User: What can be said about how this minibinder sits on its target, an HTH asnC-type domain-containing protein?

Target sequence: MAPEQMAEGPENGAALPPTDSATTGPPPSPVLPPTGTLSASTGLAPSAGGALPPARPLDAIDQDILQMLQADGRASIRSVAERVHVSRANAYARINRLIDDGVIRGFGARVNHERAGQGTSAYITLKIVQNSWRTVREQLRQLPGASHIALVGGDFDVLLLVHTPDNRALREVVLTRLQAIPEVLSTRTLLVFEEEDLEPQG

Starting binder: MYDFYYRMAREMTDEELAEILEMSRADNSESFIRMLENLLEVLERDPELRRKHAKMREELRAALEEFRRRRRR

A model of the two together, with the target as the first chain:
């Protein structure tokens, strides 16, 4: 992993590369994705702390900057500014706003999990006790190998993606760790036979 | 985020930093004020950047005092 001194100061953000990356700054604290439709469907203002207003609209320049940074998080700000035809000061201000608004949540390496020793993958669906998402989420965040969690609608409540070293580790997650969570009512495991992360075309 | 502002301060000239100040005066949003605060912290902590941007450091400090004064109203 690249040294954390690069833009890791106040917050987590994944520091990318050694010394010369243009985009090594960690974001400010991540802002949760907008849930405005669910929480603001009545027109009420979001509560302090937990509720997120809709992100400010992105203009075409913002969108181009995001595409460049998604394709290469190490792109120099000089090259970004040149590509989108703004001054470097303007590019920095835009990127700062994208980070501050939580649109950019961080910078990190894209990992091939199999080549990194995590060659057994599964999606796990969970049914959970009503209104227990916050509690369950916290425990899932601590689960080894967990890489993505989502609260969903439908016949189950949570979709969890795990990458583990082998079937023994996966079995431990399913039969021991998830079963130890009282609010988890049932699970269903979907083994992943092949996966691909689609890369942005920048 | 320290690395982002460190790179910003290291890569930019005083003229480019002055452009950021001008944008901040036109838009005194919380985001710009926070950017200026973070930038000033980097300039105060790193001896080379402190020397490189000595004039702009004073201008950033003055601008932040003005923004804070206006926000207290």
């Amino acid at each position: 992993m690249a040294p954390e001194q690069m833009a890791e100061g106040p917050e987590n953000g994944a520091a990318l590369p050694p010394t010369d990356s243009a985009t090594t700054g960690p974001p400010p604290s991540p802002v949760l994705p907008p849930t405005g439709t669910l929480s603001a469907s009545t027109g009420l203002a979001p509560s302090a702390g937990g509720a997120l207003p809709p992100a400010r609209p992105l203009d075409a320049i913002d969108q181009d900057i995001l595409q460049m940074l998604q394709a290469d998080g190490r792109a120099s700000i000089r090259s970004v500014a040149e590509r989108v035809h703004v001054s470097r000061a303007n590019a920095y201000a835009r990127i700062n706003r994208l980070i501050d608004d939580g649109v950019i949540r961080g910078f990190g390496a894209r990992v091939n999990h199999e080549r990194a020793g995590q060659g057994t993958s599964a999606y796990i669906t969970l049914k959970i006790v009503q209104n227990s998402w916050r509690t369950v989420r916290e425990q899932l965040r601590q689960l080894p190998g967990a890489s993505h969690i989502a609260l969903v609608g439908g016949d189950f409540d949570v979709l969890l993606l795990v990458h583990t070293p082998d079937n023994r580790a996966l079995r431990e997650v399913v039969l021991t760790r998830l079963q130890a969570i009282p609010e988890v009512l049932s699970t269903r495991t979907l083994l992943v036979f092949e996966e691909e992360d689609l890369e942005p075309q920048g | 985020m320290y690395d982002f502002y460190y790179r910003m301060a290291r890569e930019m000239t005083d003229e480019e930093l002055a452009e950021i100040l001008e944008m901040s005066r036109a838009d005194n949003s919380e985001s710009f004020i926070r950017m200026l605060e973070n930038l000033l912290e980097v300039l105060e902590r790193d001896p080379e950047l402190r020397r490189k941007h000595a004039k702009m450091r004073e201008e950033l400090r003055a601008a932040l005092e003005e923004f804070r004064r206006r926000r207290r109203r």

Reply: The binder is largely helical, and the modelling finds no reliable placement for it. Every structure here is computed, and every verdict on binding is a prediction from a modelled interface rather than a measurement. Mutations always refer to the binder, and each variant is compared with the parent sequence, the best design so far.

User: Judge the D3E, Y5D variant: does binding drop?

Reply: No, predicted binding holds steady. Lengthening one acid and replacing a ring with another acid in helix 1 leaves the binder still unplaced, so there are no contacts to interpret. The parent sequence stays.

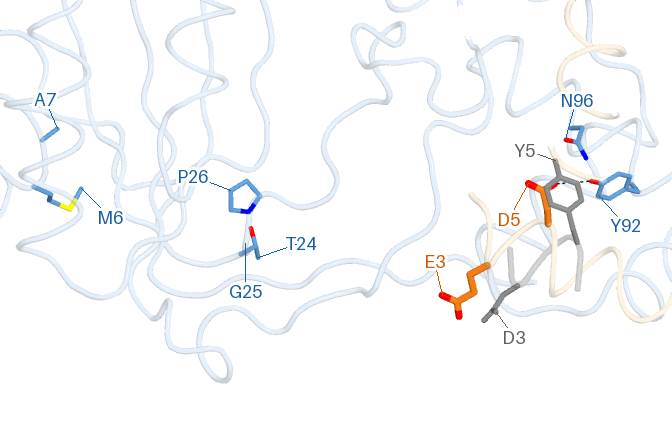
D3E and Y5D with target residues including Y92 and N96; old side chains are gray, new ones orange and the target's blue. Dashes in these pictures mark polar contacts in a single prediction; the description keeps to bonds found in a majority of the models.

User: Imagine a version differing only by I20A. How would its affinity compare?

Reply: Its predicted affinity is higher. The binder now settles into a pose, with A20 in helix 2 against target A89 and Y92. The bulkier isoleucine may have kept the helices from approaching closely. This becomes the parent sequence.

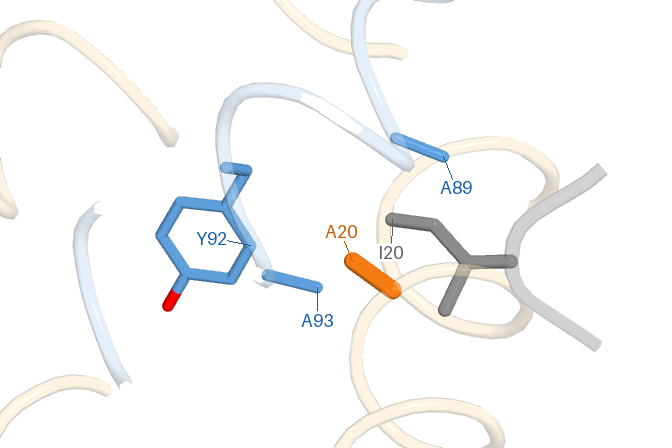
I20A with target A89, Y92 and A93.

User: Predict the direction in which E16M shifts affinity.

Reply: Sharply downward, in the prediction. E16 in helix 2 only grazes target R88 and A89, yet with methionine the pose becomes uncertain. An acid near that arginine may matter more than the light contact suggests. The mutation is dropped.

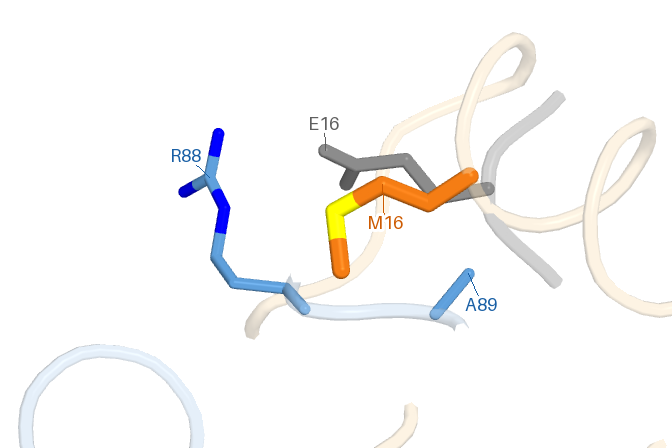
E16M with target R88 and A89.

User: After R34L, does the binder bind more or less avidly?

Reply: Much less avidly, the model suggests. R34 in helix 3 makes a salt bridge with target D100, which leucine cannot do, and no dependable pose remains. That charge pair probably helps position the binder, so R34 stays.

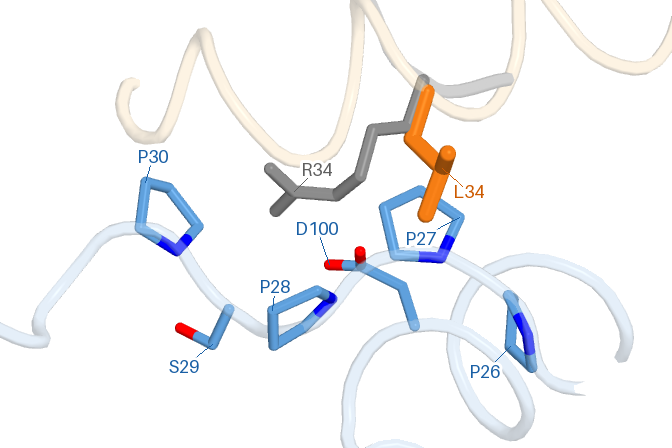
R34L laid onto the earlier pose, with target D100 and P26 through P30.

User: Do M1Y, F4M and M23N together improve or worsen binding?

Reply: They worsen predicted binding greatly and are discarded. In the parent sequence, M1 at the chain's tip lies on target I99, G106 and F107, and F4 in helix 1 nestles among target Y92, I95, I99 and F107. M23 in helix 2 rests on target N90 and A93. The variant has no clear pose, and the blame cannot be divided.

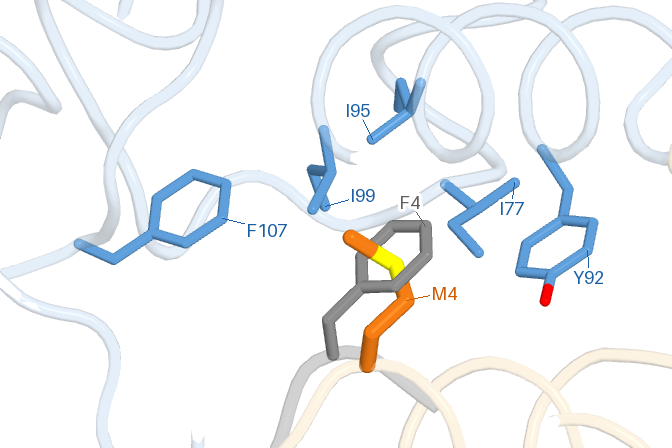
F4M with target I77, Y92, I95, I99 and F107.

User: Which way does affinity move with R7Y?

Reply: Downward, as modelled. R7 in helix 1 leans on target R74 and hydrogen-bonds to the backbone of target G73 and R74. With tyrosine the placement is unreliable, perhaps because a rigid ring lacks arginine's reach and hydrogen-bond donors. R7 is retained.

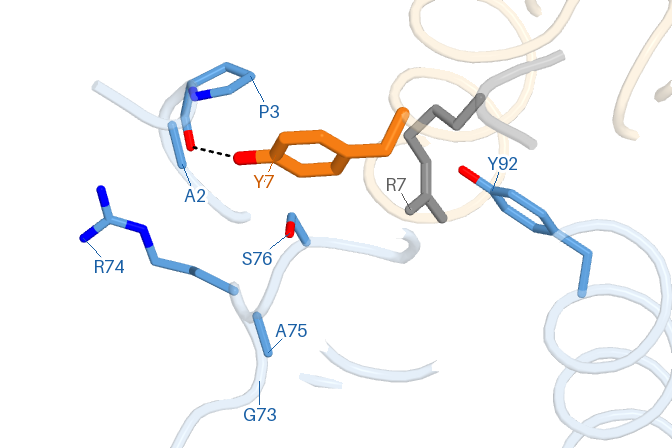
R7Y with target G73, R74, A75, S76 and Y92.

User: Does binding drop with R7V and E11D?

Reply: Yes, it is predicted to drop. Valine cannot make R7's side-chain hydrogen bonds. Aspartate shortens E11, a helix 1 residue that touches target S76 and I77 and hydrogen-bonds to the backbone of target I77 and R78. The pose becomes uncertain, either mutation could be responsible, and neither is adopted.

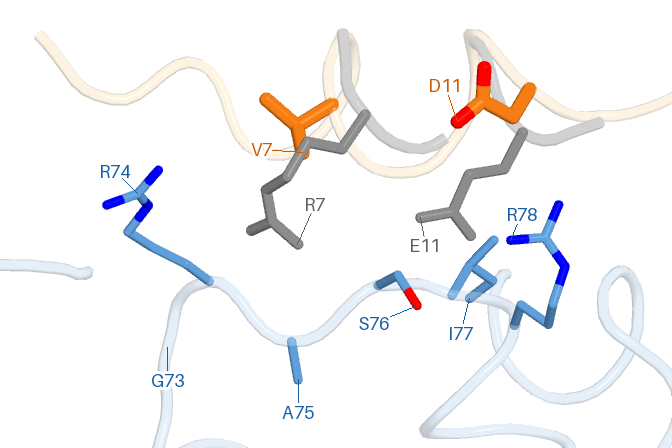
E11D and R7V with target G73 through R78.

User: How would a variant with E16R and L39F compare?

Reply: Its expected affinity is far lower. E16R puts a positive charge by target R88, while L39F enlarges a helix 3 residue that just brushes target Y92. No firm pose survives. Repulsion would fit the E16M result, though L39F may contribute. The parent sequence stands.

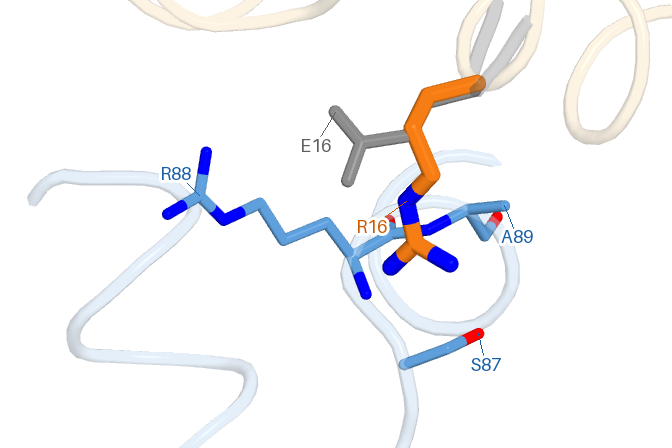
E16R laid onto the earlier pose, with target S87, R88 and A89.

User: Where do M12L, D27F and F67A send affinity?

Reply: Strongly upward, by prediction, and all are carried forward. In the loop after helix 1, M12 touches target Y92, whereas L12 also reaches target R88. In helix 2, D27 gives up a salt bridge to target R56, and F27 lies across target A93, R94 and R97. Position 67 in helix 4 has no lasting target contact either way.

The pose shifts: binder E11 and E19 gain hydrogen bonds to target Y92 and S87, and binder R7 leaves target G73 and R74. Broader nonpolar packing is a plausible cause, since arginine stems can support a ring, but no mutation is isolated.

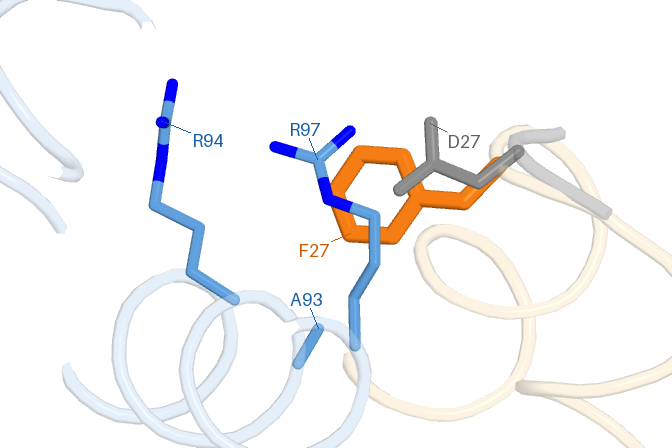
D27F with target A93, R94 and R97, the old binder laid onto the new pose.

User: With F4Y, N28F and E37D, is binding more or less avid?

Reply: Less avid, the prediction says, so none is kept. The pose moves, and Y4 trades F4's contact with target N96 for target F107. Loop residue 28 moves from target R56 to A93 and R97, while position 37 in helix 3 stays off the interface. A hydroxyl may suit the greasy patch around position 4 poorly, though that is not tested alone.

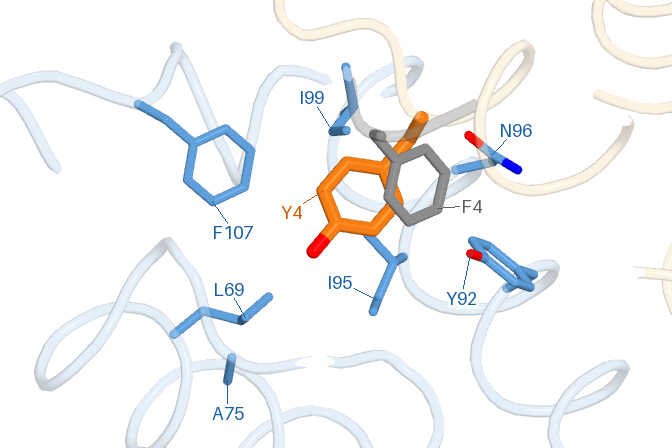
F4Y with target Y92, I95, N96, I99 and F107.

User: Do E30W, R68Q and R71F help or hurt?

Reply: They hurt predicted binding and are set aside. In helix 3, W30 hydrogen-bonds to target D100, which E30 only skims. But the pose shifts, and binder R34 and M35 lose their packing on target I99 and A93, possibly because of tryptophan's bulk. Positions 68 and 71 in helix 4 make no stable target contact.

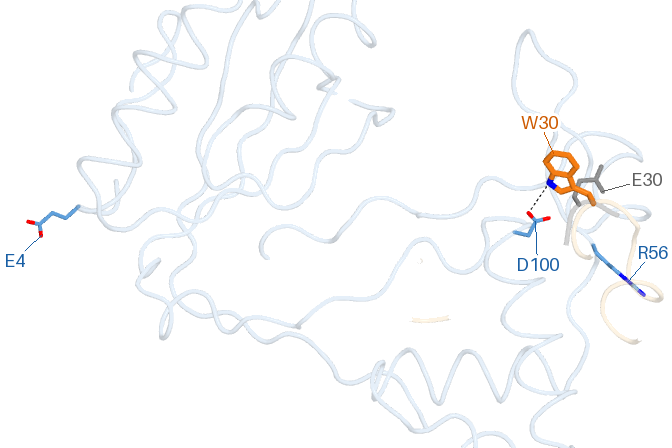
E30W with target E4, R56 and D100.

User: Which direction does affinity take with M1F and E11D?

Reply: Upward, in the model, giving a new parent sequence. F1 covers the same target residues as M1, namely I99, G106 and F107, now with a flat ring. In a shifted pose, D11 keeps the hydrogen bond to target Y92 and adds packing on target I77 and a backbone hydrogen bond with target R88. The credit is shared, but E11D's earlier loss alongside R7V evidently does not rule out aspartate here.

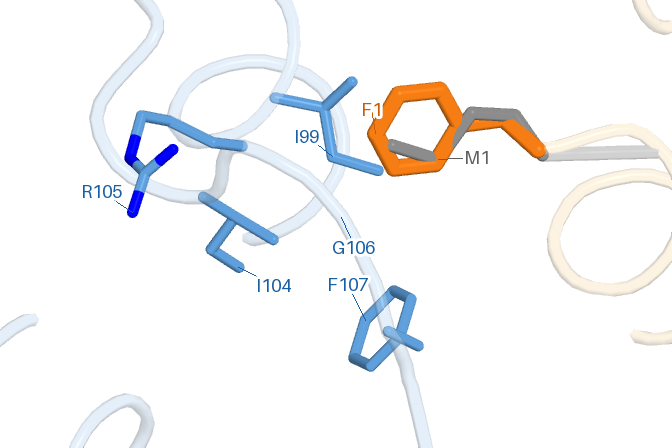
M1F with target I99 and I104 through F107, the old binder laid onto the new pose.

User: Judge M23D, E30S and N38G: does binding drop?

Reply: No, predicted binding climbs, and all join the parent sequence. D23 replaces methionine's packing on target N90 and A93 with a hydrogen bond to N90. S30 hydrogen-bonds to target D100, and as the pose adjusts, binder S31 meets target R97. Position 38 in helix 3 stays clear of the target. Serine may help by removing an acid near target D100 without adding tryptophan's bulk, though the effects are inseparable.

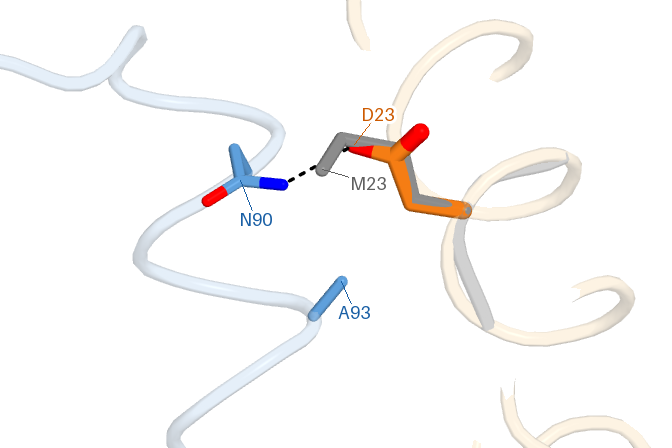
M23D with target N90 and A93, the old binder laid onto the new pose.

User: Imagine adding F4Y, R7Y and F27Y. How would affinity compare?

Reply: It is predicted to be much lower, and the variant is not kept. The binder takes a different pose. Y4 keeps F4's partners, Y7 packs on target Y92 without R7's backbone hydrogen bond to it, and Y27 leaves target A93 and R94 for R56 while still touching R97. The contacts single out no culprit.

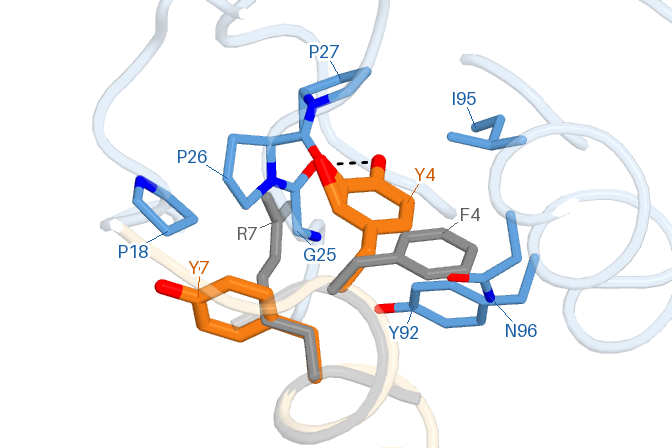
F4Y and R7Y with target Y92, I95 and N96, the old binder laid onto the new pose.

User: Predict how F4N shifts affinity.

Reply: Steeply downward, as computed. N4 still touches target Y92 and hydrogen-bonds to target N96, but loses target I95 and I99, and the binder docks differently. This lone mutation suggests that a hydrogen bond cannot replace the ring's hydrophobic packing. F4 remains.

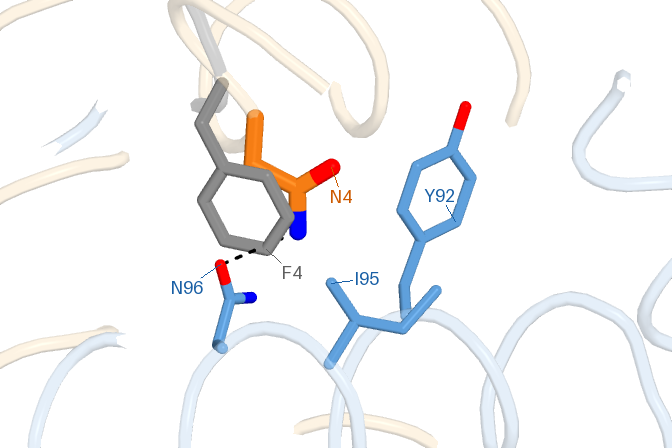
F4N with target Y92, I95 and N96, the old binder laid onto the new pose.

User: After R7Q, D11E and F27Y, is binding more or less avid?

Reply: Less avid, by prediction. Q7 merely packs on target Y92, and E11 loses D11's contacts with target I77 and R88. Y27 gains hydrogen bonds with target R56 and D101 but leaves target A93 and R94. The shift also takes binder F1 off target I104 through G106. The new bonds apparently do not repay these losses, so the parent sequence stays.

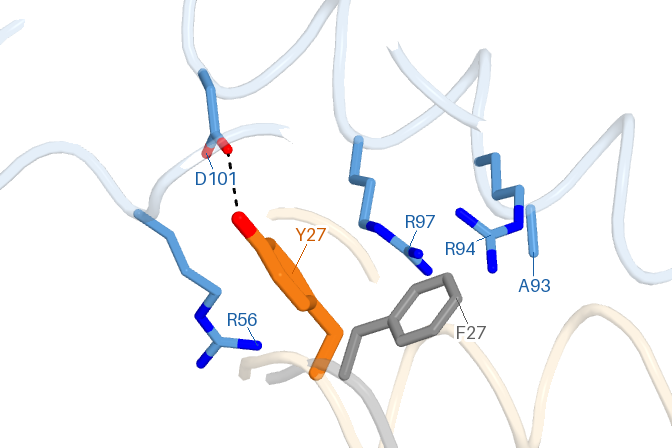
F27Y with target R56, A93, R94, R97 and D101.

User: Do R7Q, L60T and R71A improve or worsen binding?

Reply: They worsen modelled binding and are left out. Q7 preserves the backbone hydrogen bond with target Y92, and positions 60 and 71 in helix 4 have no regular target contact. The pose shifts, with binder Y2 reaching target F107 and binder F1 losing target I99, I104 and R105. The mutated residues' own contacts do not explain this.

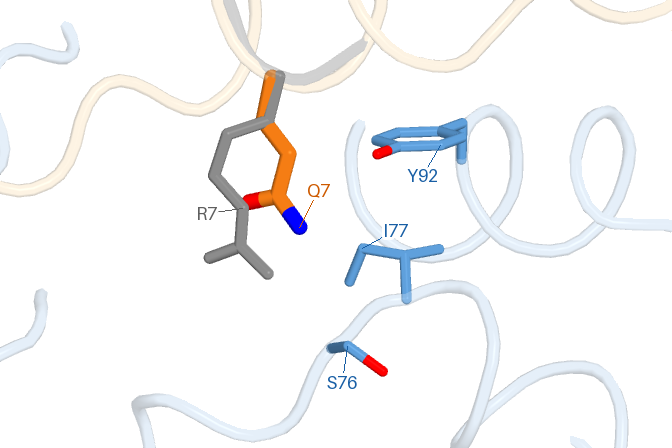
R7Q with target S76, I77 and Y92, the old binder laid onto the new pose.

User: Which way does affinity move with E19Q, N28S and R71K?

Reply: Predicted affinity stays put. Q19 in helix 2 still rests on target A89 but loses E19's hydrogen bond to target S87. Position 28 remains marginal, position 71 stays off the interface, and binder F1 loses target I104 and R105. Those contacts seem dispensable here, and the parent sequence is unchanged.

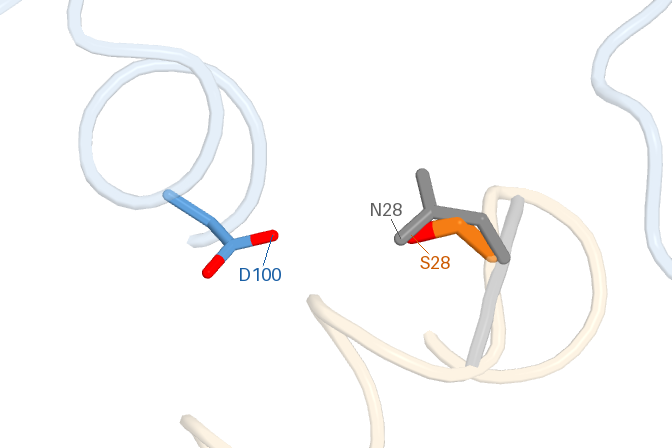
N28S with target D100, the old binder laid onto the new pose.

User: Which design comes out best?

Reply: The one carrying M1F, E11D, M12L, I20A, M23D, D27F, E30S, N38G and F67A. It has a confidently modelled interface and is predicted to bind far better than the start.

Final binder: FYDFYYRMARDLTDEELAEALEDSRAFNSSSFIRMLEGLLEVLERDPELRRKHAKMREELRAALEEARRRRRR

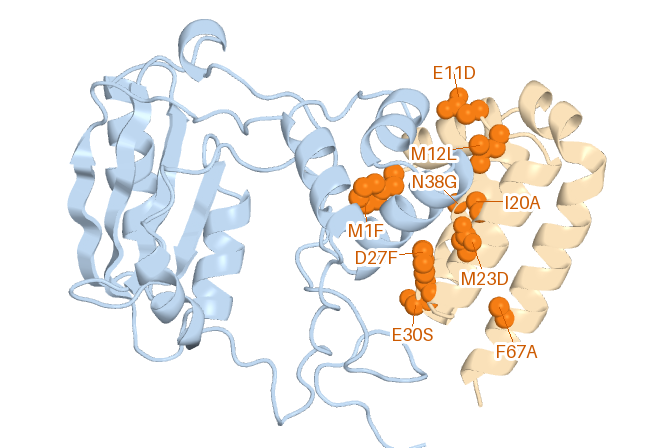
The final complex, with the target pale blue, the binder pale orange and side chains that differ from the start as orange spheres.

User: What does this target want from a binder?

Reply: The predictions favor nonpolar packing along the target helix from R88 to D100 and the loop beyond it. Binder F4 sits on target Y92, I95, N96 and I99, binder F1 extends toward target F107, and binder L12 and F27 cover the surface around target R88 and A93. Position 20 does better small, with alanine against target A89.

Around that core, they favor complementary polar groups: binder E16 and R34 form salt bridges with target R88 and D100, and the short binder residues D11, D23 and S30 hydrogen-bond to target Y92, N90 and D100. Support for positions 1, 11, 12, 23, 27 and 30 comes only from combined mutations.

They argue against replacing binder F4, R7, E16 or R34, since every variant doing so fares worse. Tyrosine at 27 and tryptophan at 30 also appear only in losing combinations, which cautions against giving up packing to gain a hydrogen bond.